The starting design was a nanobody (VHH) of 120 residues, modelled against an Mrr-like N-terminal domain-containing restriction system protein from the bacterial candidate phyla. Every structure and binding outcome described here came from computation, and none was measured. Residues are numbered sequentially along each chain, without an antibody numbering scheme.

Target sequence: MQKNSTKIANFSVNDLILFCIHSIVLNSEQCSFERLVKECFTLFPDTLKFSRYPIWPDSRKLDRPLRALRSEKLIIGDSKNYFILTKTGEEKALEVAKSLRQGKLL

Starting nanobody sequence: QVQLQESGGGSVQAGGSLRLSCVASGSISSILFVDWYRQAPGKQRELVAGISSDGNTVYGDFVKGRFTISRDNAKNTVYLQMDSLKPEDTAVYYCAAYKARRRYIAEEYWGHGTQVTVSS

Folding the sequences together gives this model.
């Protein structure tokens, strides 16, 4: 939706990725790298699309955000295993979710 | 509910080696990851190495093949073999364990740290 694309520009990529991890975990799924790419592209396609092939995700766009989230101790794990949230990561993801609801992006 | 005890720190000259140990006790059956972090004065903690319950390893970029993380399940111990030490490796080294509580949300446990000092 056009409104969702405009509102997404007001959130950091790191916040949106953290929200996606949280969404997967709340559904009791393992957050593998591939599952995360699918979730992020489904919910926030403009964040991950290829410039020339916009219906395809560009998973390289997750690399730097994931390193940042782990450095900030919001997530644990890695792309060879899976990601889990810390307590702080869950708290921040809930704040992002609240902001997205208030912006009517959910 | 998980206790972690680091050991093996100390002083060594540049080029030397140390092996750190992290012994876990308590309710350890659902630990998913064990990481080593380090913190030098005035700097933020940074990931040194991590090992998953499946044995997969990850290393911080600065390690560049000098350190090796490993596990001995019989002793509930995770090791960090540190070779080719540099003065820049001087820091307090912390062991952290991440235990699944619900779904994939972790409860974290930390050791008290062990000092590593590398002199030039």
């Amino acid at each position: 939706m056009q409104k969702n694309s405009t509102k997404i520009a007001n959130f950091s990529v790191n916040d949106l990725i953290l929200f996606c991890i949280h969404s997967i975990v709340l559904n009791s799924e393992q957050c593998s790298f591939e599952r995360l790419v699918k979730e992020c592209f489904t919910l926030f396609p403009d964040t991950l699309k290829f410039s020339r092939y916009p219906i395809w995700p560009d998973s390289r766009k997750l690399d730097r955000p994931l390193r940042a989230l782990r450095s900030e101790k919001l997530i644990i794990g890695d792309s060879k295993n899976y990601f889990i949230l810390t307590k702080t990561g869950e708290e921040k993801a809930l704040e992002v979710a609240k902001s997205l609801r208030q912006g009517k992006l959910l | 509910q998980v206790q972690l005890q680091e050991s093996g720190g100390g002083s060594v000259q540049a080029g030397g080696s140390l092996r750190l140990s992290c012994v876990a006790s308590g309710s350890i059956s659902s630990i998913l990851f064990v990481d080593w972090y380090r913190q030098a004065p005035g700097k933020q903690r940074e990931l040194v190495a991590g090992i998953s319950s499946d044995g997969n390893t990850v290393y911080g970029d600065f390690v560049k093949g000098r350190f090796t993380i490993s596990r001995d399940n019989a002793k509930n111990t995770v090791y960090l073999q540190m070779d080719s030490l540099k003065p820049e490796d001087t820091a307090v080294y912390y062991c952290a364990a991440y235990k699944a509580r619900r779904r994939y949300i972790a409860e974290e446990y930390w050791g008290h740290g062990t000092q590593v000092t590398v002199s030039s």

The nanobody sat on a surface made mostly of loops, with helices at its edges. In CDR3, Y104 and A106 formed backbone-to-backbone hydrogen bonds with target L85, much as neighbouring strands do in a sheet. The side chains of Y104 and I105 lay against target residues including V25, while Y98 rested on target I76. From CDR1, L32 and F33 both touched target I84, and F33 also reached I76, G77, N81 and Y82. CDR2 hydrogen-bonded to target K80 and N81, and framework residue R45 sat close to the similarly charged target K73.

The first variant, I105L in CDR3, underperformed the starting design in silico. Isoleucine had fitted against target V25, L85 and E90, but with leucine the complex could not be modelled reliably. The two side chains are the same size and differ in where they branch. Isoleucine branches next to the backbone and favours an extended chain, which may matter between two residues that pair with the target's backbone.

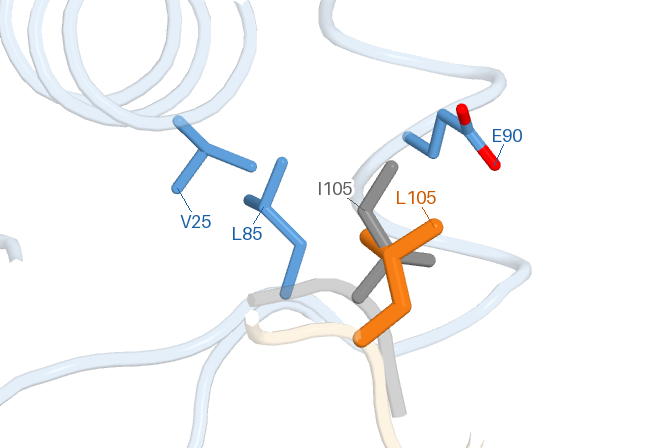
The I105L substitution beside target V25, L85 and E90, with the old side chain in gray, the new one in orange and target residues in blue. Here and below, any dashes link polar atoms that lie close in one sampled model; some don't hold up in repeat predictions, and the text doesn't count them.

D54E, in CDR2, was predicted to be beneficial. The aspartate had made no consistent contact with the target, whereas the glutamate just grazed target N81. Glutamate carries the same charge on a longer arm, so extra reach toward a polar loop may have helped, although so light a touch is a thin explanation. This variant became the best design so far.

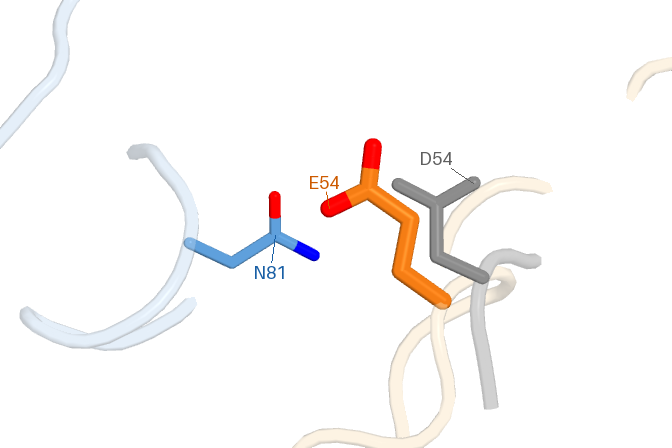
The D54E substitution, shown with target N81.

The next variant paired N56G in CDR2 with R103P in CDR3, and it outperformed the best design so far in silico. By then N56 only brushed target K80 and N81, and glycine kept a faint contact with N81. Proline lay against target S28, as arginine had. Elsewhere, the nanobody's E54 gained a hydrogen bond to target Q30, and its A106 gained a backbone hydrogen bond to target K87.

Glycine permits tight turns and proline restricts the backbone, so either could have helped its loop settle. Their contributions could not be separated, and both were carried forward.

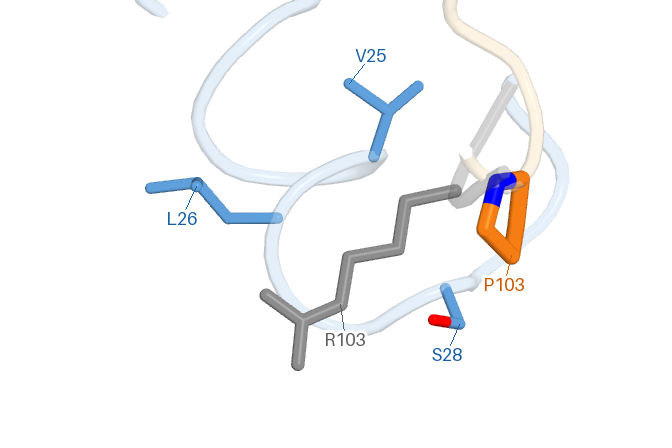
The R103P substitution, shown with target V25, L26 and S28.

Removing the CDR3 side chain with Y104G was predicted to be deleterious. The tyrosine had spread across target V25, S28, E29, Q30, Y82 and I84, and glycine retained only the backbone pairing with L85. The nanobody also lost the hydrogen bond from E54 to target Q30 and the contact between P103 and target S28, although A106 picked up a contact with target I84. The ring apparently both filled this part of the site and helped position nearby residues. The tyrosine stayed.

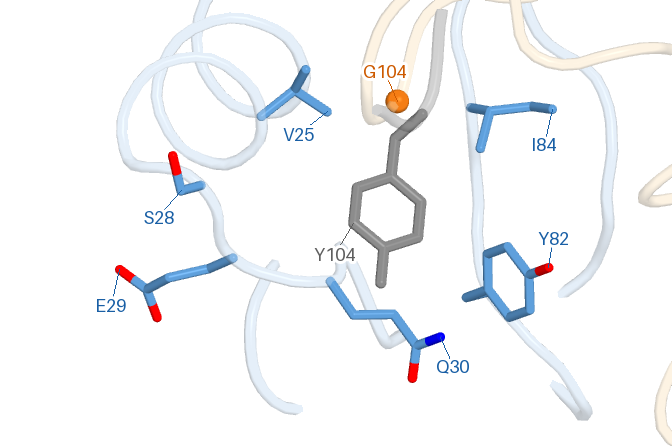
The Y104G substitution amid target V25, S28, E29, Q30, Y82 and I84.

With Y98R, also in CDR3, the design underperformed by a wide margin in silico. Tyrosine had rested on the hydrophobic target I76, and the arginine variant gave no trustworthy binding arrangement. A positive charge is a plausible poor match here, beside a nonpolar side chain and near target R70, but there were no dependable new contacts to confirm that reading.

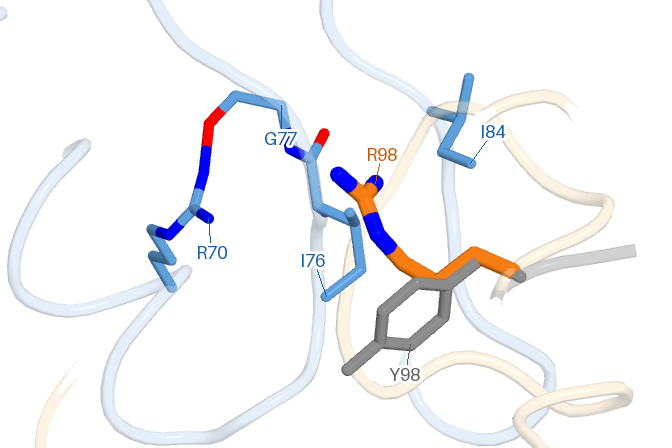
The Y98R variant laid onto the earlier design's pose, with target R70, I76, G77 and I84.

Combining V58I in CDR2 with A106W in CDR3 was predicted to be strongly deleterious. V58 had touched target D78, and A106 had hydrogen-bonded through its backbone to target L85 and K87. After the substitutions, the nanobody's placement was uncertain. Backbone pairing needs a close approach, which a bulky tryptophan could obstruct, but the isoleucine may also have contributed. Neither was kept.

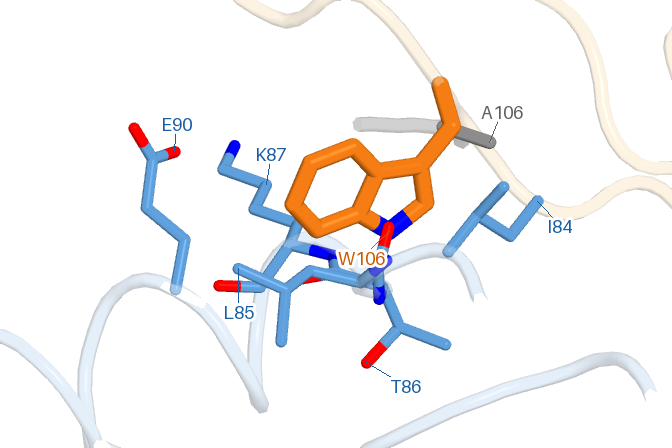
A106W, with the variant laid onto the earlier design's pose beside target I84, L85, T86, K87 and E90.

The CDR1 substitution F33I also fell far short of the best design so far in silico. Phenylalanine had covered target I76, G77, N81, Y82 and I84, while isoleucine left the complex without a reliable model. Both residues are hydrophobic, so that property alone did not seem sufficient. A broad, flat ring can probably span this patch in a way that a compact, branched side chain cannot.

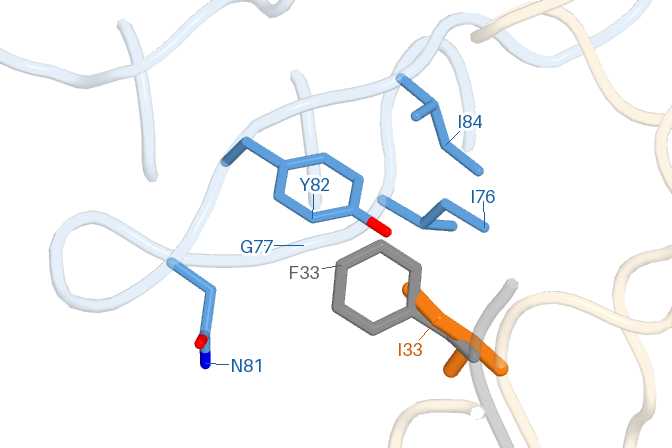
The F33I substitution, shown with target I76, G77, N81, Y82 and I84.

For V58N, in CDR2, the prediction was beneficial. Asparagine lay against target D78 just as valine had, and the nanobody's framework residue Y37 gained a contact with target K73. A polar amide may be a better neighbour for a charged aspartate than valine's methyl groups are, though no new hydrogen bond appeared at this position. The variant took over as the best design so far.

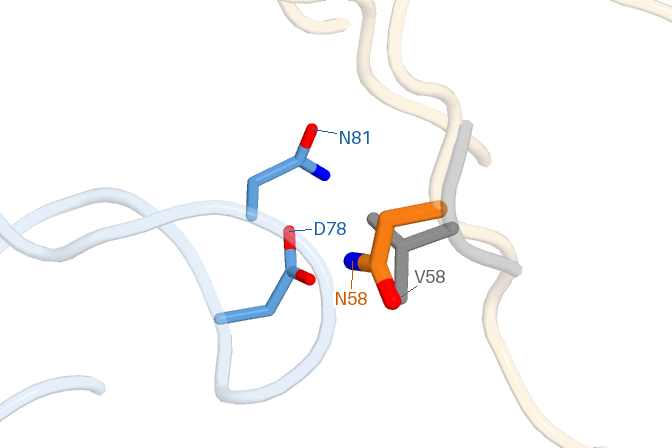
The V58N substitution near target D78 and N81.

Together, D35Q in CDR1 and Y98N in CDR3 were predicted to be neutral. D35 had been forming a salt bridge with target R70, and the uncharged glutamine gave this up, only skimming target I76. Asparagine at position 98 maintained the tyrosine's contact with I76. Neither the salt bridge nor the aromatic ring therefore seemed indispensable in this combination, although a gain from one substitution could have hidden a loss from the other. The pair was not carried forward.

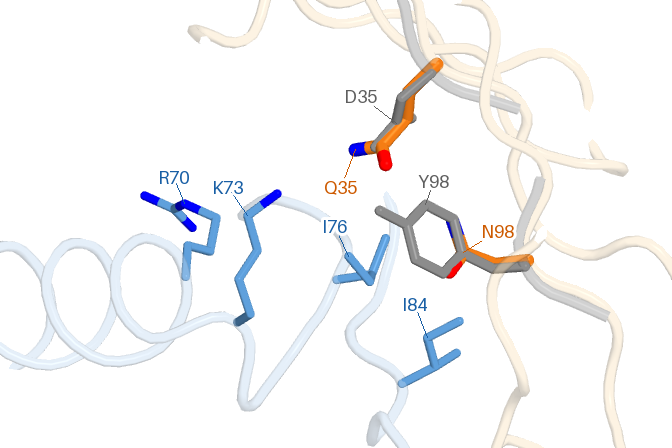
The Y98N and D35Q substitutions, shown with target R70, K73, I76 and I84.

A variant carrying F33W in CDR1 and S53N in CDR2 outperformed the best design so far in silico. Tryptophan covered the same target residues as phenylalanine, I76, G77, N81, Y82 and I84, with a larger ring system. At position 53, serine's slight contact with target Y82 became a hydrogen bond from asparagine.

More of the nanobody gathered around that same target tyrosine: L32 gained a backbone hydrogen bond to it, and S52 and E54 came to rest against it. The broader ring and the longer polar side chain were both plausible contributors, but neither was tested alone. Both were kept.

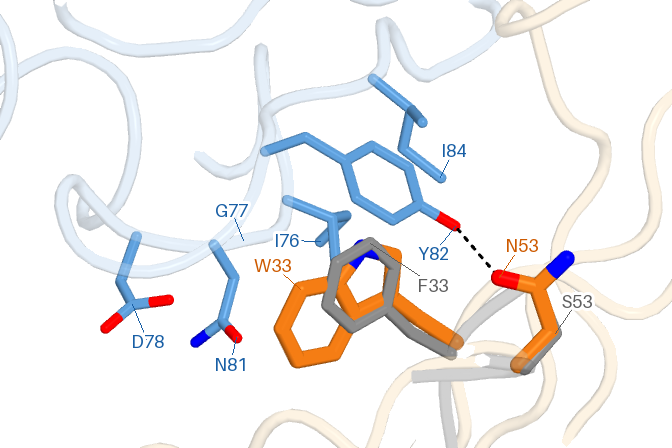
The F33W and S53N substitutions among target I76, G77, D78, N81, Y82 and I84.

I105L was then tried on this updated background, and it underperformed in silico once more. This time the complex could be modelled, and leucine touched the same target residues as isoleucine, V25, L85 and E90. The contacts thus did not explain the loss. The same result on two backgrounds suggested a preference for isoleucine's shape or its effect on the backbone, and I105 remained.

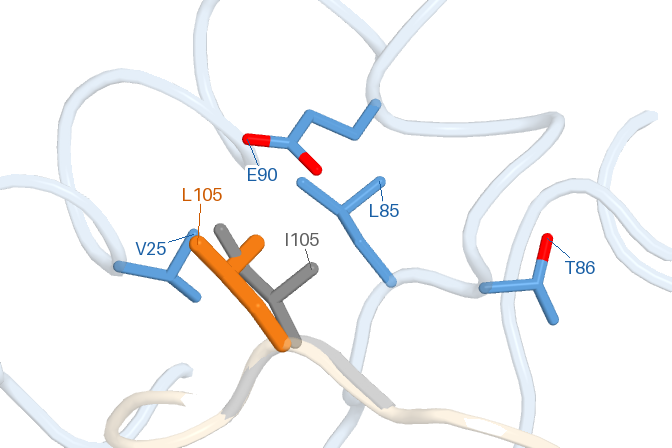
The I105L substitution, shown with target V25, L85, T86 and E90.

A strongly deleterious effect was predicted for D35G in CDR1. In the best design so far, D35 made only marginal contact with target I76, and glycine made no lasting contact at all. The larger changes were nearby: the nanobody's L32 lost its backbone hydrogen bond to target Y82, and W33 lost touch with target G77 and N81. Its Y98 gained a contact with target T86.

Since glutamine had been tolerated at position 35 alongside Y98N, the negative charge was probably not the main issue. More likely, a side chain here helped support CDR1, and flexible glycine let the loop shift. The aspartate was retained.

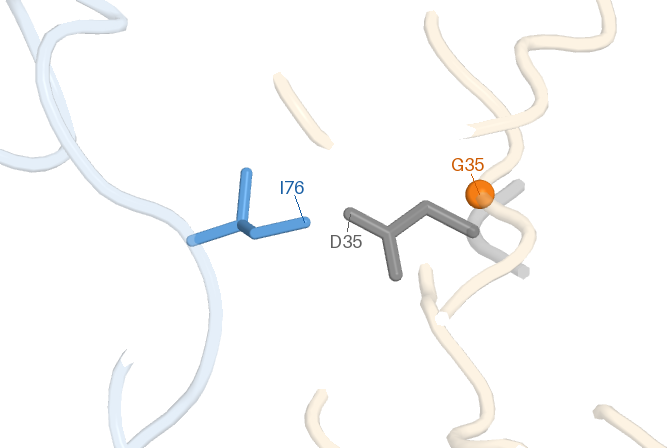
The D35G substitution, shown with target I76.

Enlarging the CDR3 ring with Y104W gave a variant that underperformed in silico. Tryptophan preserved the contacts with target V25, S28, E29, Q30, Y82 and I84, kept the backbone pairing with L85, and added a hydrogen bond to the backbone of E29. However, the neighbouring P103 lost its contact with target S28. The larger ring may have nudged the loop out of place. With glycine also predicted to be deleterious, tyrosine looked about the right size and was kept.

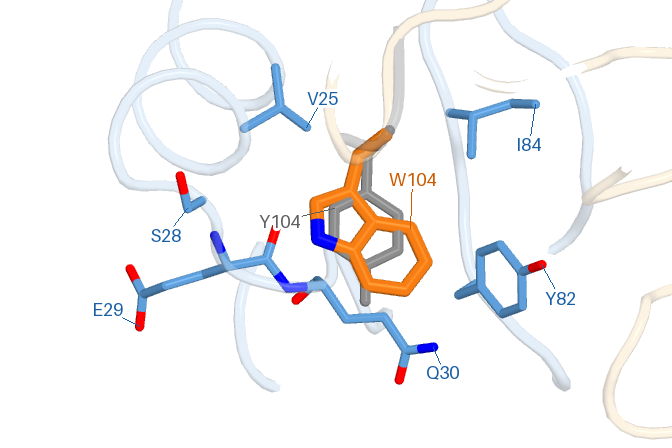
The Y104W substitution amid target V25, S28, E29, Q30, Y82 and I84.

R101K, in CDR3, made no appreciable difference in silico. Arginine had formed a salt bridge with target E90, whereas lysine kept the positive charge but found no stable partner. That particular bridge seemed to contribute little, perhaps because exposed charges are already well satisfied by water. The best design so far was unchanged.

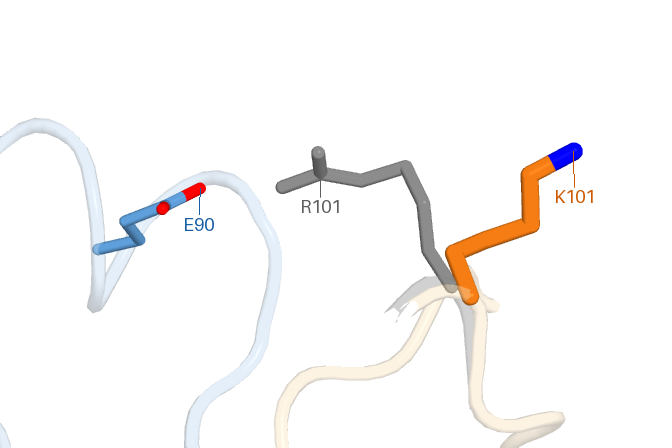
The R101K substitution, shown with target E90.

The pairing of L32F in CDR1 and A106I in CDR3 was predicted to be highly deleterious. L32 had lain against target I84 and hydrogen-bonded through its backbone to Y82, while A106 had paired with the backbone of target L85 and K87. The variant could not be placed on the target with any certainty. Both substitutions added bulk where the nanobody's backbone approached the target closely, so crowding at either position was possible. Both were dropped.

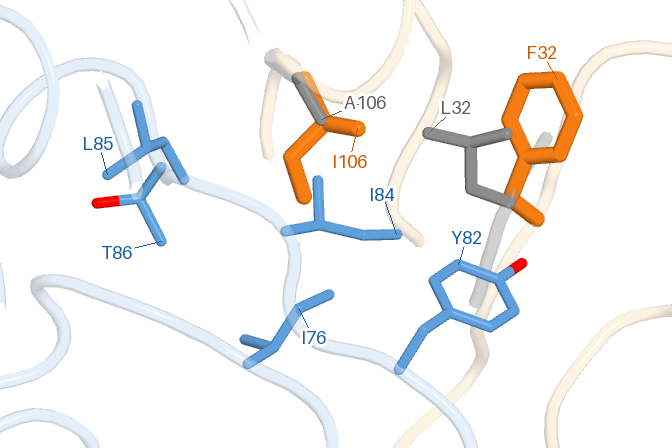
The A106I and L32F substitutions, shown with target I76, Y82, I84, L85 and T86.

G56H in CDR2 together with Y98M in CDR3 underperformed heavily in silico. G56 had lightly touched target N81, and Y98 had rested on target I76, but no dependable model emerged for the variant. Histidine might have disturbed a turn that suited glycine, or methionine might have fitted poorly. The loss of the ring at 98 was not an obvious explanation by itself, since asparagine had been tolerated there with D35Q. Neither substitution was adopted.

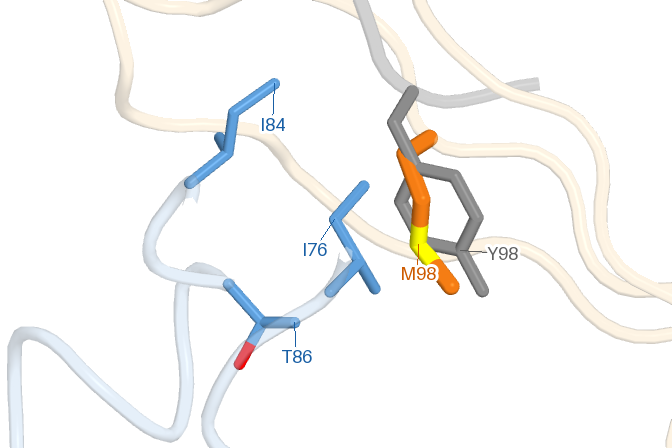
The Y98M substitution, shown with target I76, I84 and T86.

The best design overall was the variant that introduced F33W and S53N, which also carried D54E, N56G, V58N and R103P. It far outperformed the starting design in silico, and its interface was predicted with confidence.

Final nanobody sequence: QVQLQESGGGSVQAGGSLRLSCVASGSISSILWVDWYRQAPGKQRELVAGISNEGGTNYGDFVKGRFTISRDNAKNTVYLQMDSLKPEDTAVYYCAAYKARRPYIAEEYWGHGTQVTVSS

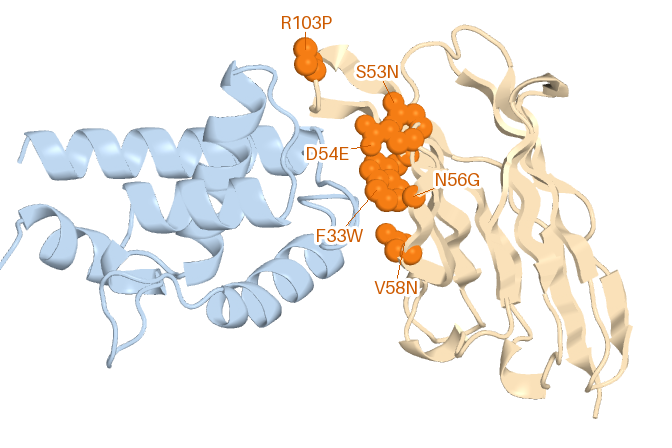
The whole final complex, with the target in pale blue, the nanobody in pale orange and the side chains that differ from the start as orange spheres.

Against this target, the predictions favoured an interface carried by two aromatic residues and a stretch of backbone pairing. Nanobody position 33 called for a broad ring over target I76, Y82 and I84, with tryptophan in the best design. Position 104 suited tyrosine, reaching from target V25 to I84, and position 105 suited isoleucine. A small alanine at 106 went with backbone pairing to target L85 and K87, and both variants that enlarged it fared badly in silico, though each included another substitution.

Around that core, the predictions favoured polar CDR2 side chains: asparagine at 53 by target Y82, glutamate at 54 by Q30 and asparagine at 58 by D78. Glycine at 56 and proline at 103 were favoured as a pair, while the salt bridge from R101 to target E90 appeared optional. The changes predicted to be worth avoiding were isoleucine at 33, glycine at 35, arginine at 98, glycine or tryptophan at 104, and leucine at 105.